Biochemist: What surface does this antibody Fv cover on its target, a stress-response A/B barrel domain-containing protein?

The target sequence is: MIRRRFIGSAALFGVAGIMGFAMRPKKKPLLHHVFFWLKNPQSEADKQQLISGLKTLAAIPTIRQIHVGVLASTEKREVVDTSWSVSELMFFDDEAGQKTYQDHPLHLAFIKNCSHLWEKVVVYDAIDV

The starting Fv is: VH: QVQLVQSGAEVKKPGASVKVSCKGSGYTITDSIMHWVRQAPGQRLEWIGEIISNIDYIRYNQKFKGRVTLTVDISASTAYMELSSLRSEDTAVYYCARRPFVKRDQEIWGQGTLVTVSS VL: DVVMTQSPLSLPVTPGEPASISCRSSQSVVDEDGGAYLNWYLQKPGQSPQLLIYGASNRASGVPDRFSGSGSGTDFTLKISRVEAEDVGVYYCMQEKDAPYTFGQGTKVEIK

Backbone model:
Amino acid sequence: MIRRRFIGSAALFGVAGIMGFAMRPKKKPLLHHVFFWLKNPQSEADKQQLISGLKTLAAIPTIRQIHVGVLASTEKREVVDTSWSVSELMFFDDEAGQKTYQDHPLHLAFIKNCSHLWEKVVVYDAIDV
Amino acid sequence: QVQLVQSGAEVKKPGASVKVSCKGSGYTITDSIMHWVRQAPGQRLEWIGEIISNIDYIRYNQKFKGRVTLTVDISASTAYMELSSLRSEDTAVYYCARRPFVKRDQEIWGQGTLVTVSS
Amino acid sequence: DVVMTQSPLSLPVTPGEPASISCRSSQSVVDEDGGAYLNWYLQKPGQSPQLLIYGASNRASGVPDRFSGSGSGTDFTLKISRVEAEDVGVYYCMQEKDAPYTFGQGTKVEIK
């Protein structure tokens, strides 16, 4: 189940009249950002299989928001890492939500079914400031 | 328009098996989890299990374990529930319910399939 | 299994008046981060169930704002602020925290 939170997209428009009573989302959500290097990075079939598996994780109720991505066509710069194939970005309310995700049967099934596709995974877990 | 259309009513004898189909249209069956639920006459709804076609993920209500099999034919956009060793208490309306991975507030149910088990 | 208990089981209503349905679970259906795994369904006469409320308080797509859900832990409430004739049917609460997922007995709402 996905818990709805009021997120600050409305804050982009109505800020001036309500600054004393700002409705900014409270909290320090945990951002879970994962990058996958495929064993066969040229295989579109393997990439789509990984993407398909990652999308099933959205059913895990502690995930507030999920983005599954591939490399964007932005300007090449030294600081832009283009070596990975697929990315996963997830937001949780807190560390407990991430732990529930980590141990969830759907996540375990994803690992079981898809882990043969990648050779390397890097995870960045961060909390909001 | 997203729809789930189930197979027609079935009359079975005790000990037989039944296989109920649930055909989806207007969505990609790999974008969702499929639940199966039944309702015996005058009784509450009862969860049977859930299946995801994208990965090897199937969960059963332990009450039915050993008698129920859930499958999906992705190319036909059709989910199946097979219940074996039927008893009279299995007489019920059987429903499939699709829940998208994203935008779960768009859950839909099939029209139901009456399965009658009688001698 | 988590037992879901609804009250009342029968609720005769007058159109235009409010209605309230209680649901109690035998154990908490709220996780550590406060997420509630409690749904409400309406089964109109001769129809399949339809989702009204998920996560205790979130209205499903297309559900009128006269329906609202609240509660936490083991105690939950569905309210209809102004009952309409089309609201008749059987209302079920359902928990999806712990498998097997379980439903309440149902509350039959009918025009008196």
């Amino acid at each position: 189940m996905i818990r709805r939170r009021f997120i600050g997209s409305a804050a982009l428009f109505g800020v001036a009249g309500i600054m004393g009573f700002a409705m900014r989302p409270k909290k320090k959500p945990l951002l879970h950002h994962v990058f996958f290097w495929l064993k066969n990075p040229q295989s579109e079939a393997d990439k789509q299989q990984l993407i398909s598996g990652l999308k099933t994780l959205a059913a895990i109720p502690t995930i507030r928001q999920i983005h599954v991505g591939v490399l964007a066509s932005t300007e090449k710069r030294e600081v832009v890492d283009t070596s990975w194939s697929v990315s996963e970005l997830m937001f949780f309310d807190d560390e407990a939500g991430q732990k529930t995700y980590q141990d969830h049967p759907l996540h375990l099934a994803f690992i079981k079914n898809c882990s043969h596709l990648w050779e390397k995974v890097v995870v960045y877990d961060a909390i909001d400031v | 328009q997203v729809q789930l259309v189930q197979s027609g009513a079935e009359v079975k004898k005790p000990g037989a098996s039944v296989k109920v189909s649930c055909k989806g249209s207007g969505y990609t069956i790999t974008d969702s989890i499929m639940h199966w639920v039944r309702q015996a006459p005058g009784q509450r709804l009862e969860w049977i299990g859930e299946i995801i076609s994208n990965i090897d993920y199937i969960r059963y209500n332990q009450k039915f374990k050993g008698r129920v099999t859930l499958t999906v034919d992705i190319s036909a956009s059709t989910a199946y529930m097979e219940l074996s060793s039927l008893r009279s208490e299995d007489t019920a309306v059987y429903y499939c319910a699709r829940r998208p991975f994203v935008k779960r507030d768009q859950e839909i149910w099939g029209q139901g399939t009456l399965v009658t088990v009688s001698s | 299994d988590v037992v879901m208990t609804q009250s009342p089981l029968s609720l005769p209503v007058t159109p235009g008046e409010p209605a309230s349905i209680s649901c109690r679970s035998s154990q908490s259906v709220v996780d550590e981060d406060g997420g509630a795994y409690l749904n409400w369904y309406l089964q109109k006469p001769g129809q399949s169930p339809q989702l009204l409320i998920y996560g205790a308080s979130n209205r499903a797509s297309g559900v009128p704002d006269r329906f609202s859900g609240s509660g936490s832990g083991t105690d939950f409430t569905l309210k209809i602020s102004r009952v309409e004739a089309e609201d008749v049917g059987v209302y079920y609460c359902m928990q999806e925290k712990d498998a097997p997922y379980t439903f309440g007995q149902g509350t039959k709402v009918e025009i008196k």

Structural biologist: A mostly helical surface, formed by target residues from S52 to A59 and from A96 to N113, with loop residues such as P61 alongside. All structures and effects on binding here are computed, not measured, and reflect how a structure prediction model judges the interface. Numbering is sequential along each chain, and antibody residues carry VH or VL.

Biochemist: With the starting Fv as the reference, what does VH F101→G do?

Structural biologist: Computed binding goes down. In the reference, this CDR-H3 ring rests against target K55, T56 and A59. Glycine removes the side chain, which probably explains the loss, though the variant cannot be placed reliably on the target.

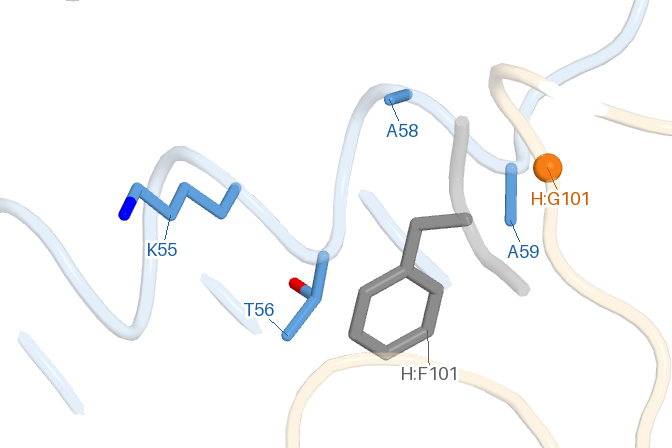
VH F101→G laid onto the reference pose, with the old side chain gray, the new residue orange, and target K55, T56, A58 and A59 blue. Dashes in these pictures mark polar contacts in a single prediction; the description keeps to bonds found in a majority of the models.

Biochemist: What about VH N54→Q?

Structural biologist: Predicted affinity is higher, and this becomes the reference. The CDR-H2 asparagine hydrogen-bonds to the side chain and backbone of target S52 and touches T56. Glutamine keeps only the T56 contact. Elsewhere, VH D56 loses a backbone hydrogen bond with target N113, while VH F101 gains contact with target A58. Better seating of that ring may outweigh the lost bonds, but the contacts don't settle it.

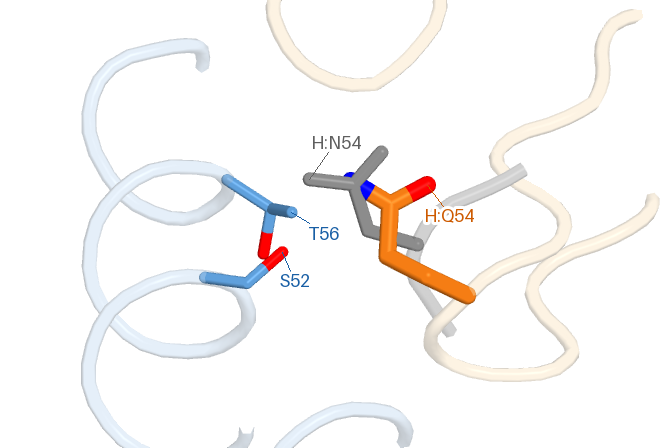
VH N54→Q beside target S52 and T56.

Biochemist: And VL A56→V, in CDR-L2?

Structural biologist: Computed binding is essentially unchanged. Neither residue has a consistent contact with the target, so the extra bulk seems to have nothing to engage. Alanine stays.

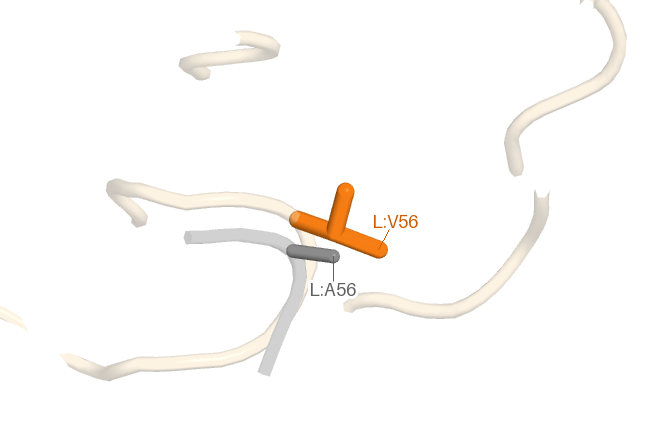
VL A56→V, with no target residue near enough to draw.

Biochemist: How does VL D33→S fare?

Structural biologist: It is predicted to bind better and is carried forward. The CDR-L1 aspartate sits near target D94, putting negative charges close together. Serine is neutral and fits against target A96, so relief of repulsion is a likely reason.

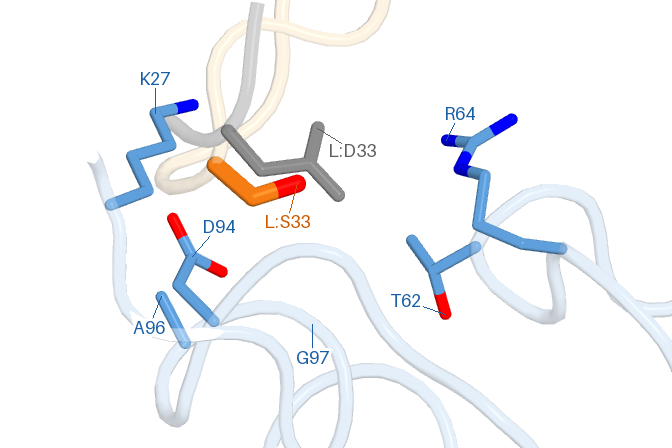
VL D33→S among target residues including R64, D94 and A96.

Biochemist: What happens with VH I55→V?

Structural biologist: Predicted affinity holds about level. This CDR-H2 isoleucine lies against target T56 and N113. Valine keeps T56 and makes a backbone hydrogen bond with N113, while VH I52 gains contact with target L106 and VH D56 with target N113. A slightly smaller branched hydrophobe seems adequate, but the reference keeps isoleucine.

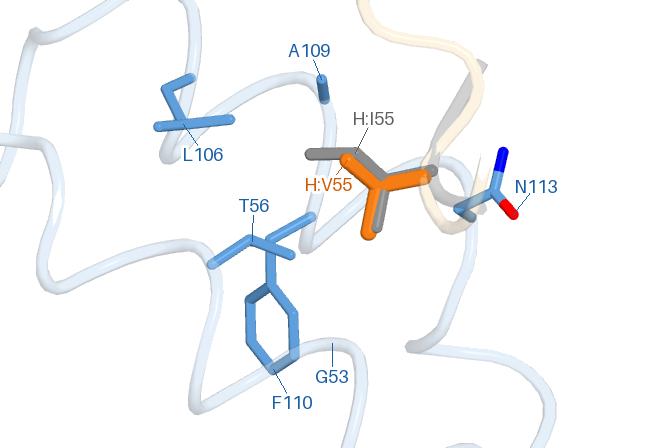
VH I55→V near target T56, L106, F110 and N113.

Biochemist: And VH I55→S?

Structural biologist: Computed binding goes down sharply. No dependable bound arrangement emerges, so I cannot describe new contacts. Serine is presumably too small and polar to replace isoleucine against target T56 and N113.

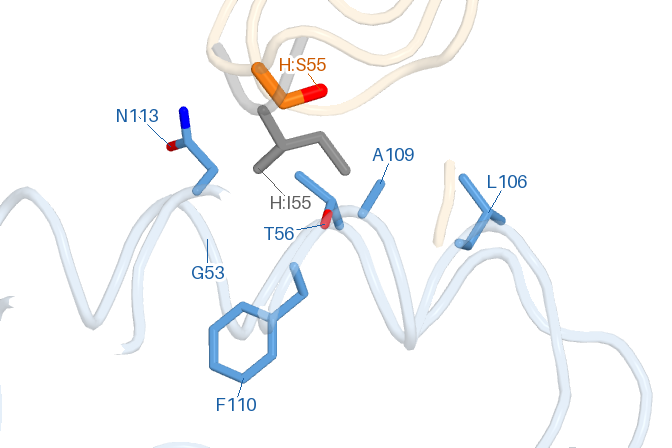
VH I55→S laid onto the reference pose, near target T56, F110 and N113.

Biochemist: What does VH I55→Y give?

Structural biologist: Lower predicted affinity, so isoleucine remains. Tyrosine touches target G53, A109 and F110 as well as T56 and N113, and hydrogen-bonds to T56 and the G53 backbone. VH Q54 gains a hydrogen bond to target S52, and VH D56 a salt bridge to target K112. However, VH I52 and VH Q54 come off target T56, and VH F101 leaves target A58. The bulky ring may win its contacts at its neighbours' expense.

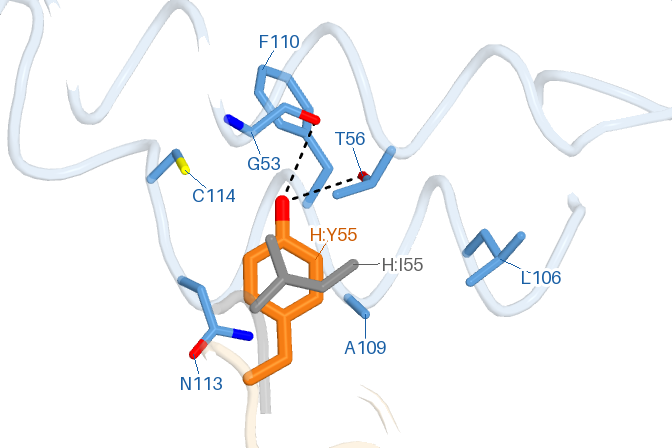
VH I55→Y with target G53, T56, A109, F110 and N113.

Biochemist: How about VH Y57→M?

Structural biologist: That variant is predicted to bind far worse. The CDR-H2 tyrosine covers target P105, L106 and A109, whereas with methionine the binding geometry is uncertain. This nonpolar patch probably suits a broad, rigid ring better than a flexible chain.

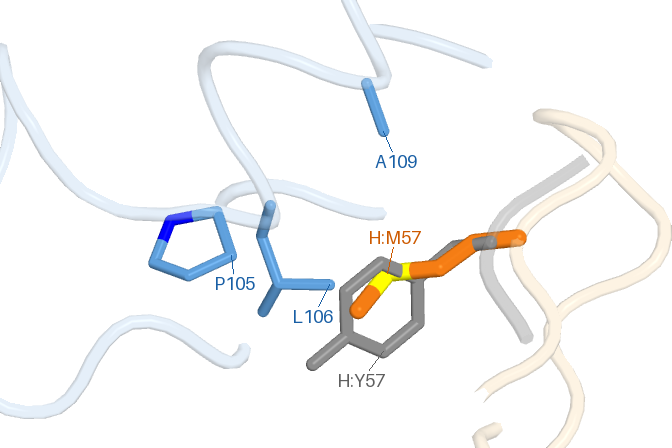
VH Y57→M beside target P105, L106 and A109.

Biochemist: What comes of VL G35→Y?

Structural biologist: Computed binding goes up, and the substitution joins the reference. Glycine at this CDR-L1 position makes no lasting target contact, but tyrosine reaches target P61. Aromatic rings often stack well on proline, which plausibly explains the gain.

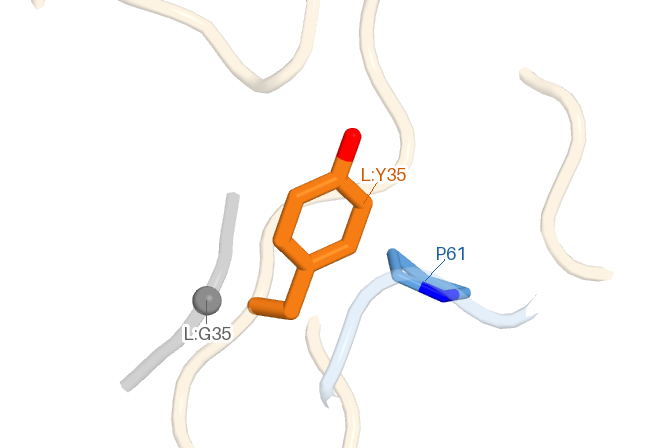
VL G35→Y beside target P61.

Biochemist: And VH F101→T?

Structural biologist: Predicted affinity is much lower. Threonine meets target T56, A58 and A59, just as phenylalanine does, but the Fv shifts, with VH I55 now touching target A109 and VH R104 touching target P61. A short, branched side chain probably cannot reproduce the ring's flat fit against the helix.

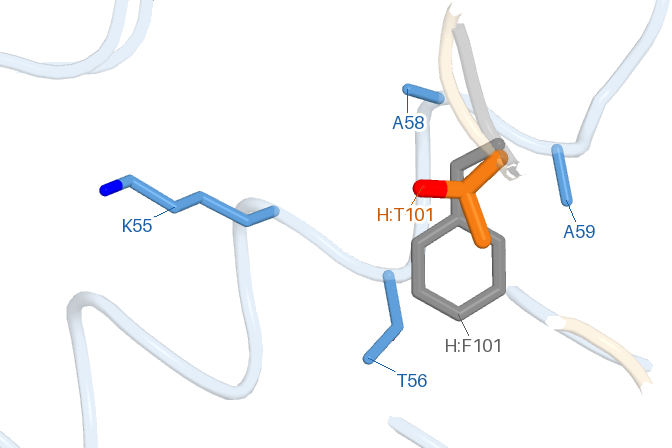
VH F101→T near target K55, T56, A58 and A59, with the reference laid onto the new pose.

Biochemist: What is the effect of VL S33→P?

Structural biologist: Computed binding goes down, so serine stays. Proline keeps the contact with target A96 and adds K99, so the contacts don't explain the drop. It may constrain the loop unfavorably.

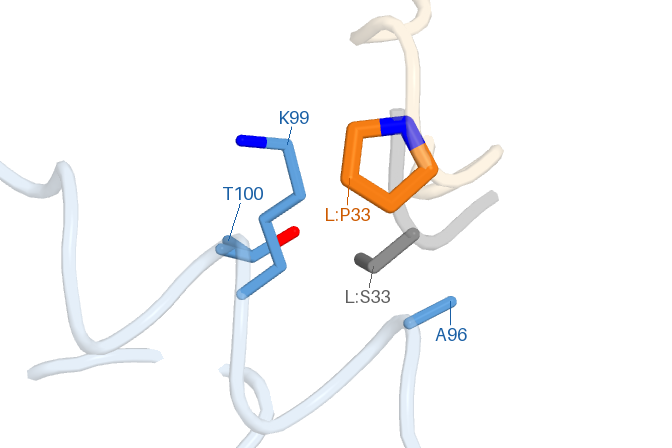
VL S33→P near target A96, K99 and T100, with the reference laid onto the new pose.

Biochemist: And next door, VL E32→S?

Structural biologist: There is no appreciable change in predicted affinity. Glutamate only grazes target A96, and serine brushes A96 and T100. The position appears peripheral, and glutamate is retained.

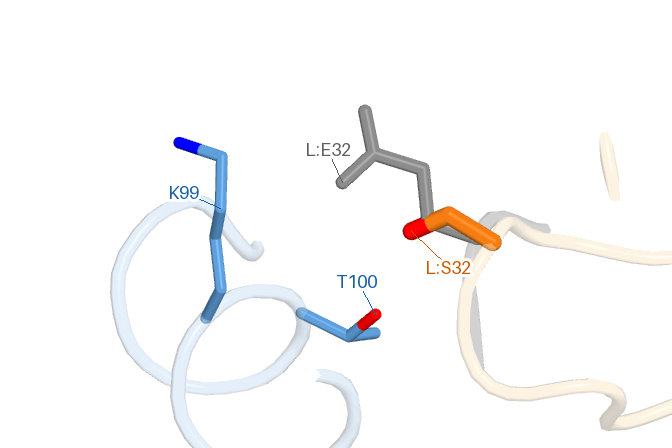
VL E32→S near target K99 and T100.

Biochemist: What does VH D56→N do?

Structural biologist: It is predicted to bind about as well as the reference, which keeps aspartate. Both residues hydrogen-bond to target N113, suggesting that the charge matters little. VH Q54 also gains a backbone hydrogen bond with target N113, without evident benefit.

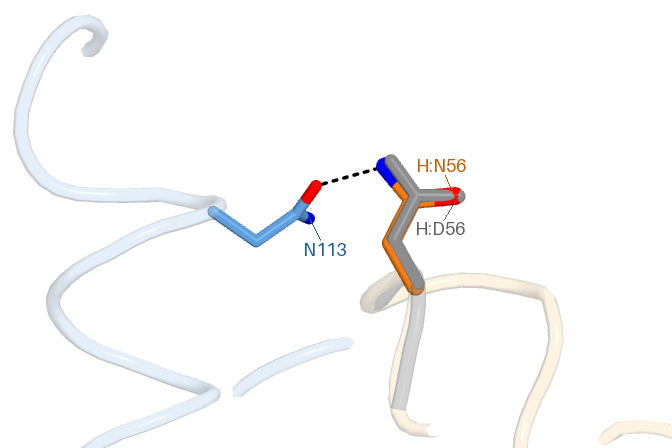
VH D56→N beside target N113.

Biochemist: How does VH F101→I compare?

Structural biologist: Computed binding falls steeply. Isoleucine touches the same target residues as phenylalanine, T56, A58 and A59, so the contacts alone offer no explanation. Hydrophobicity seems insufficient here. Isoleucine and threonine both branch close to the backbone, which might be why they cost more than glycine, although glycine is compared with an earlier reference.

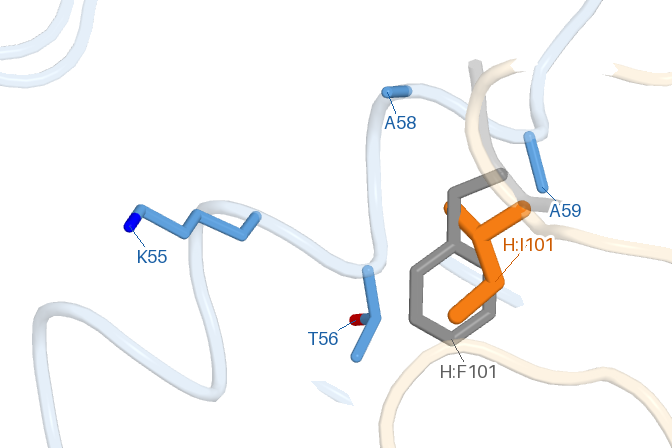
VH F101→I against target K55, T56, A58 and A59.

Biochemist: What about VH I52→V?

Structural biologist: Predicted affinity is higher, making this the reference. Both side chains touch target T56 from CDR-H2, so the cause isn't apparent from the contacts. Trimming a carbon may ease crowding.

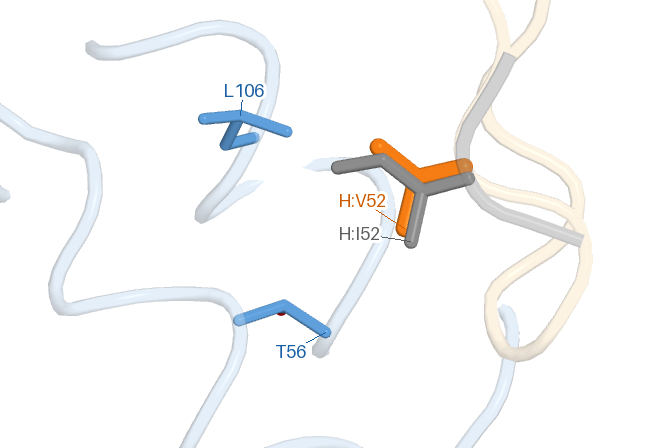
VH I52→V near target T56 and L106.

Biochemist: And VH I29→L, in CDR-H1?

Structural biologist: Computed binding stays about the same. Neither residue engages the target consistently, and although VH I55 picks up target A109, the substitution is not kept.

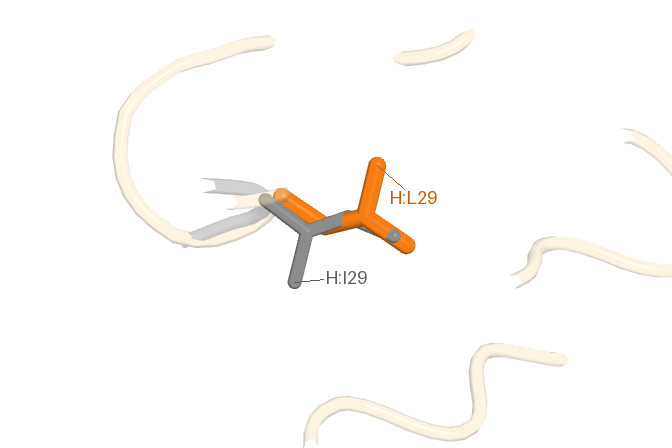
VH I29→L, with no target residue near enough to draw.

Biochemist: Which design is best overall?

Structural biologist: The one carrying VH I52→V + VH N54→Q + VL D33→S + VL G35→Y. It is predicted to bind far better than the start, with moderate confidence in the modelled interface.

Its sequence is: VH: QVQLVQSGAEVKKPGASVKVSCKGSGYTITDSIMHWVRQAPGQRLEWIGEIVSQIDYIRYNQKFKGRVTLTVDISASTAYMELSSLRSEDTAVYYCARRPFVKRDQEIWGQGTLVTVSS VL: DVVMTQSPLSLPVTPGEPASISCRSSQSVVDESGYAYLNWYLQKPGQSPQLLIYGASNRASGVPDRFSGSGSGTDFTLKISRVEAEDVGVYYCMQEKDAPYTFGQGTKVEIK

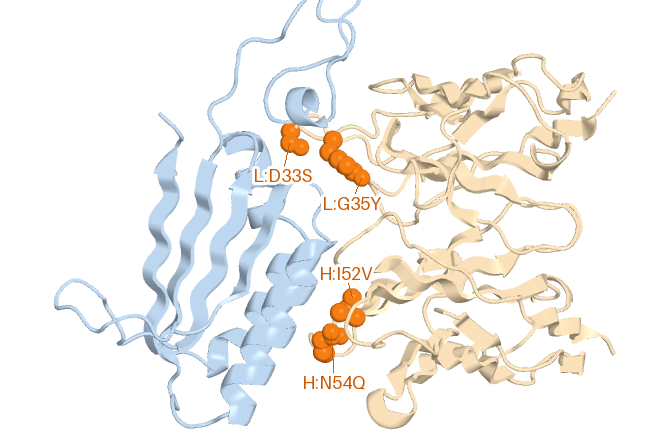
The whole final complex, with the target pale blue, the Fv pale orange, and side chains that differ from the start as orange spheres.

Biochemist: So what does this target want from a binder?

Structural biologist: The predictions favor well-fitted, largely nonpolar contact with its helices. That means aromatic rings at VH 101, over target T56, A58 and A59, and at VH 57, over target P105, L106 and A109. Around target T56, they favor isoleucine or valine at VH 55, valine at VH 52 and glutamine at VH 54. They also prefer a small neutral serine at VL 33, by target A96, and tyrosine at VL 35, joining VL Y37 on target P61.

They argue against giving up either VH ring, putting serine or tyrosine at VH 55, and using proline at VL 33 or an acidic residue there, near target D94. Extra contacts alone do not reliably raise predicted affinity, particularly when neighbouring residues lose theirs.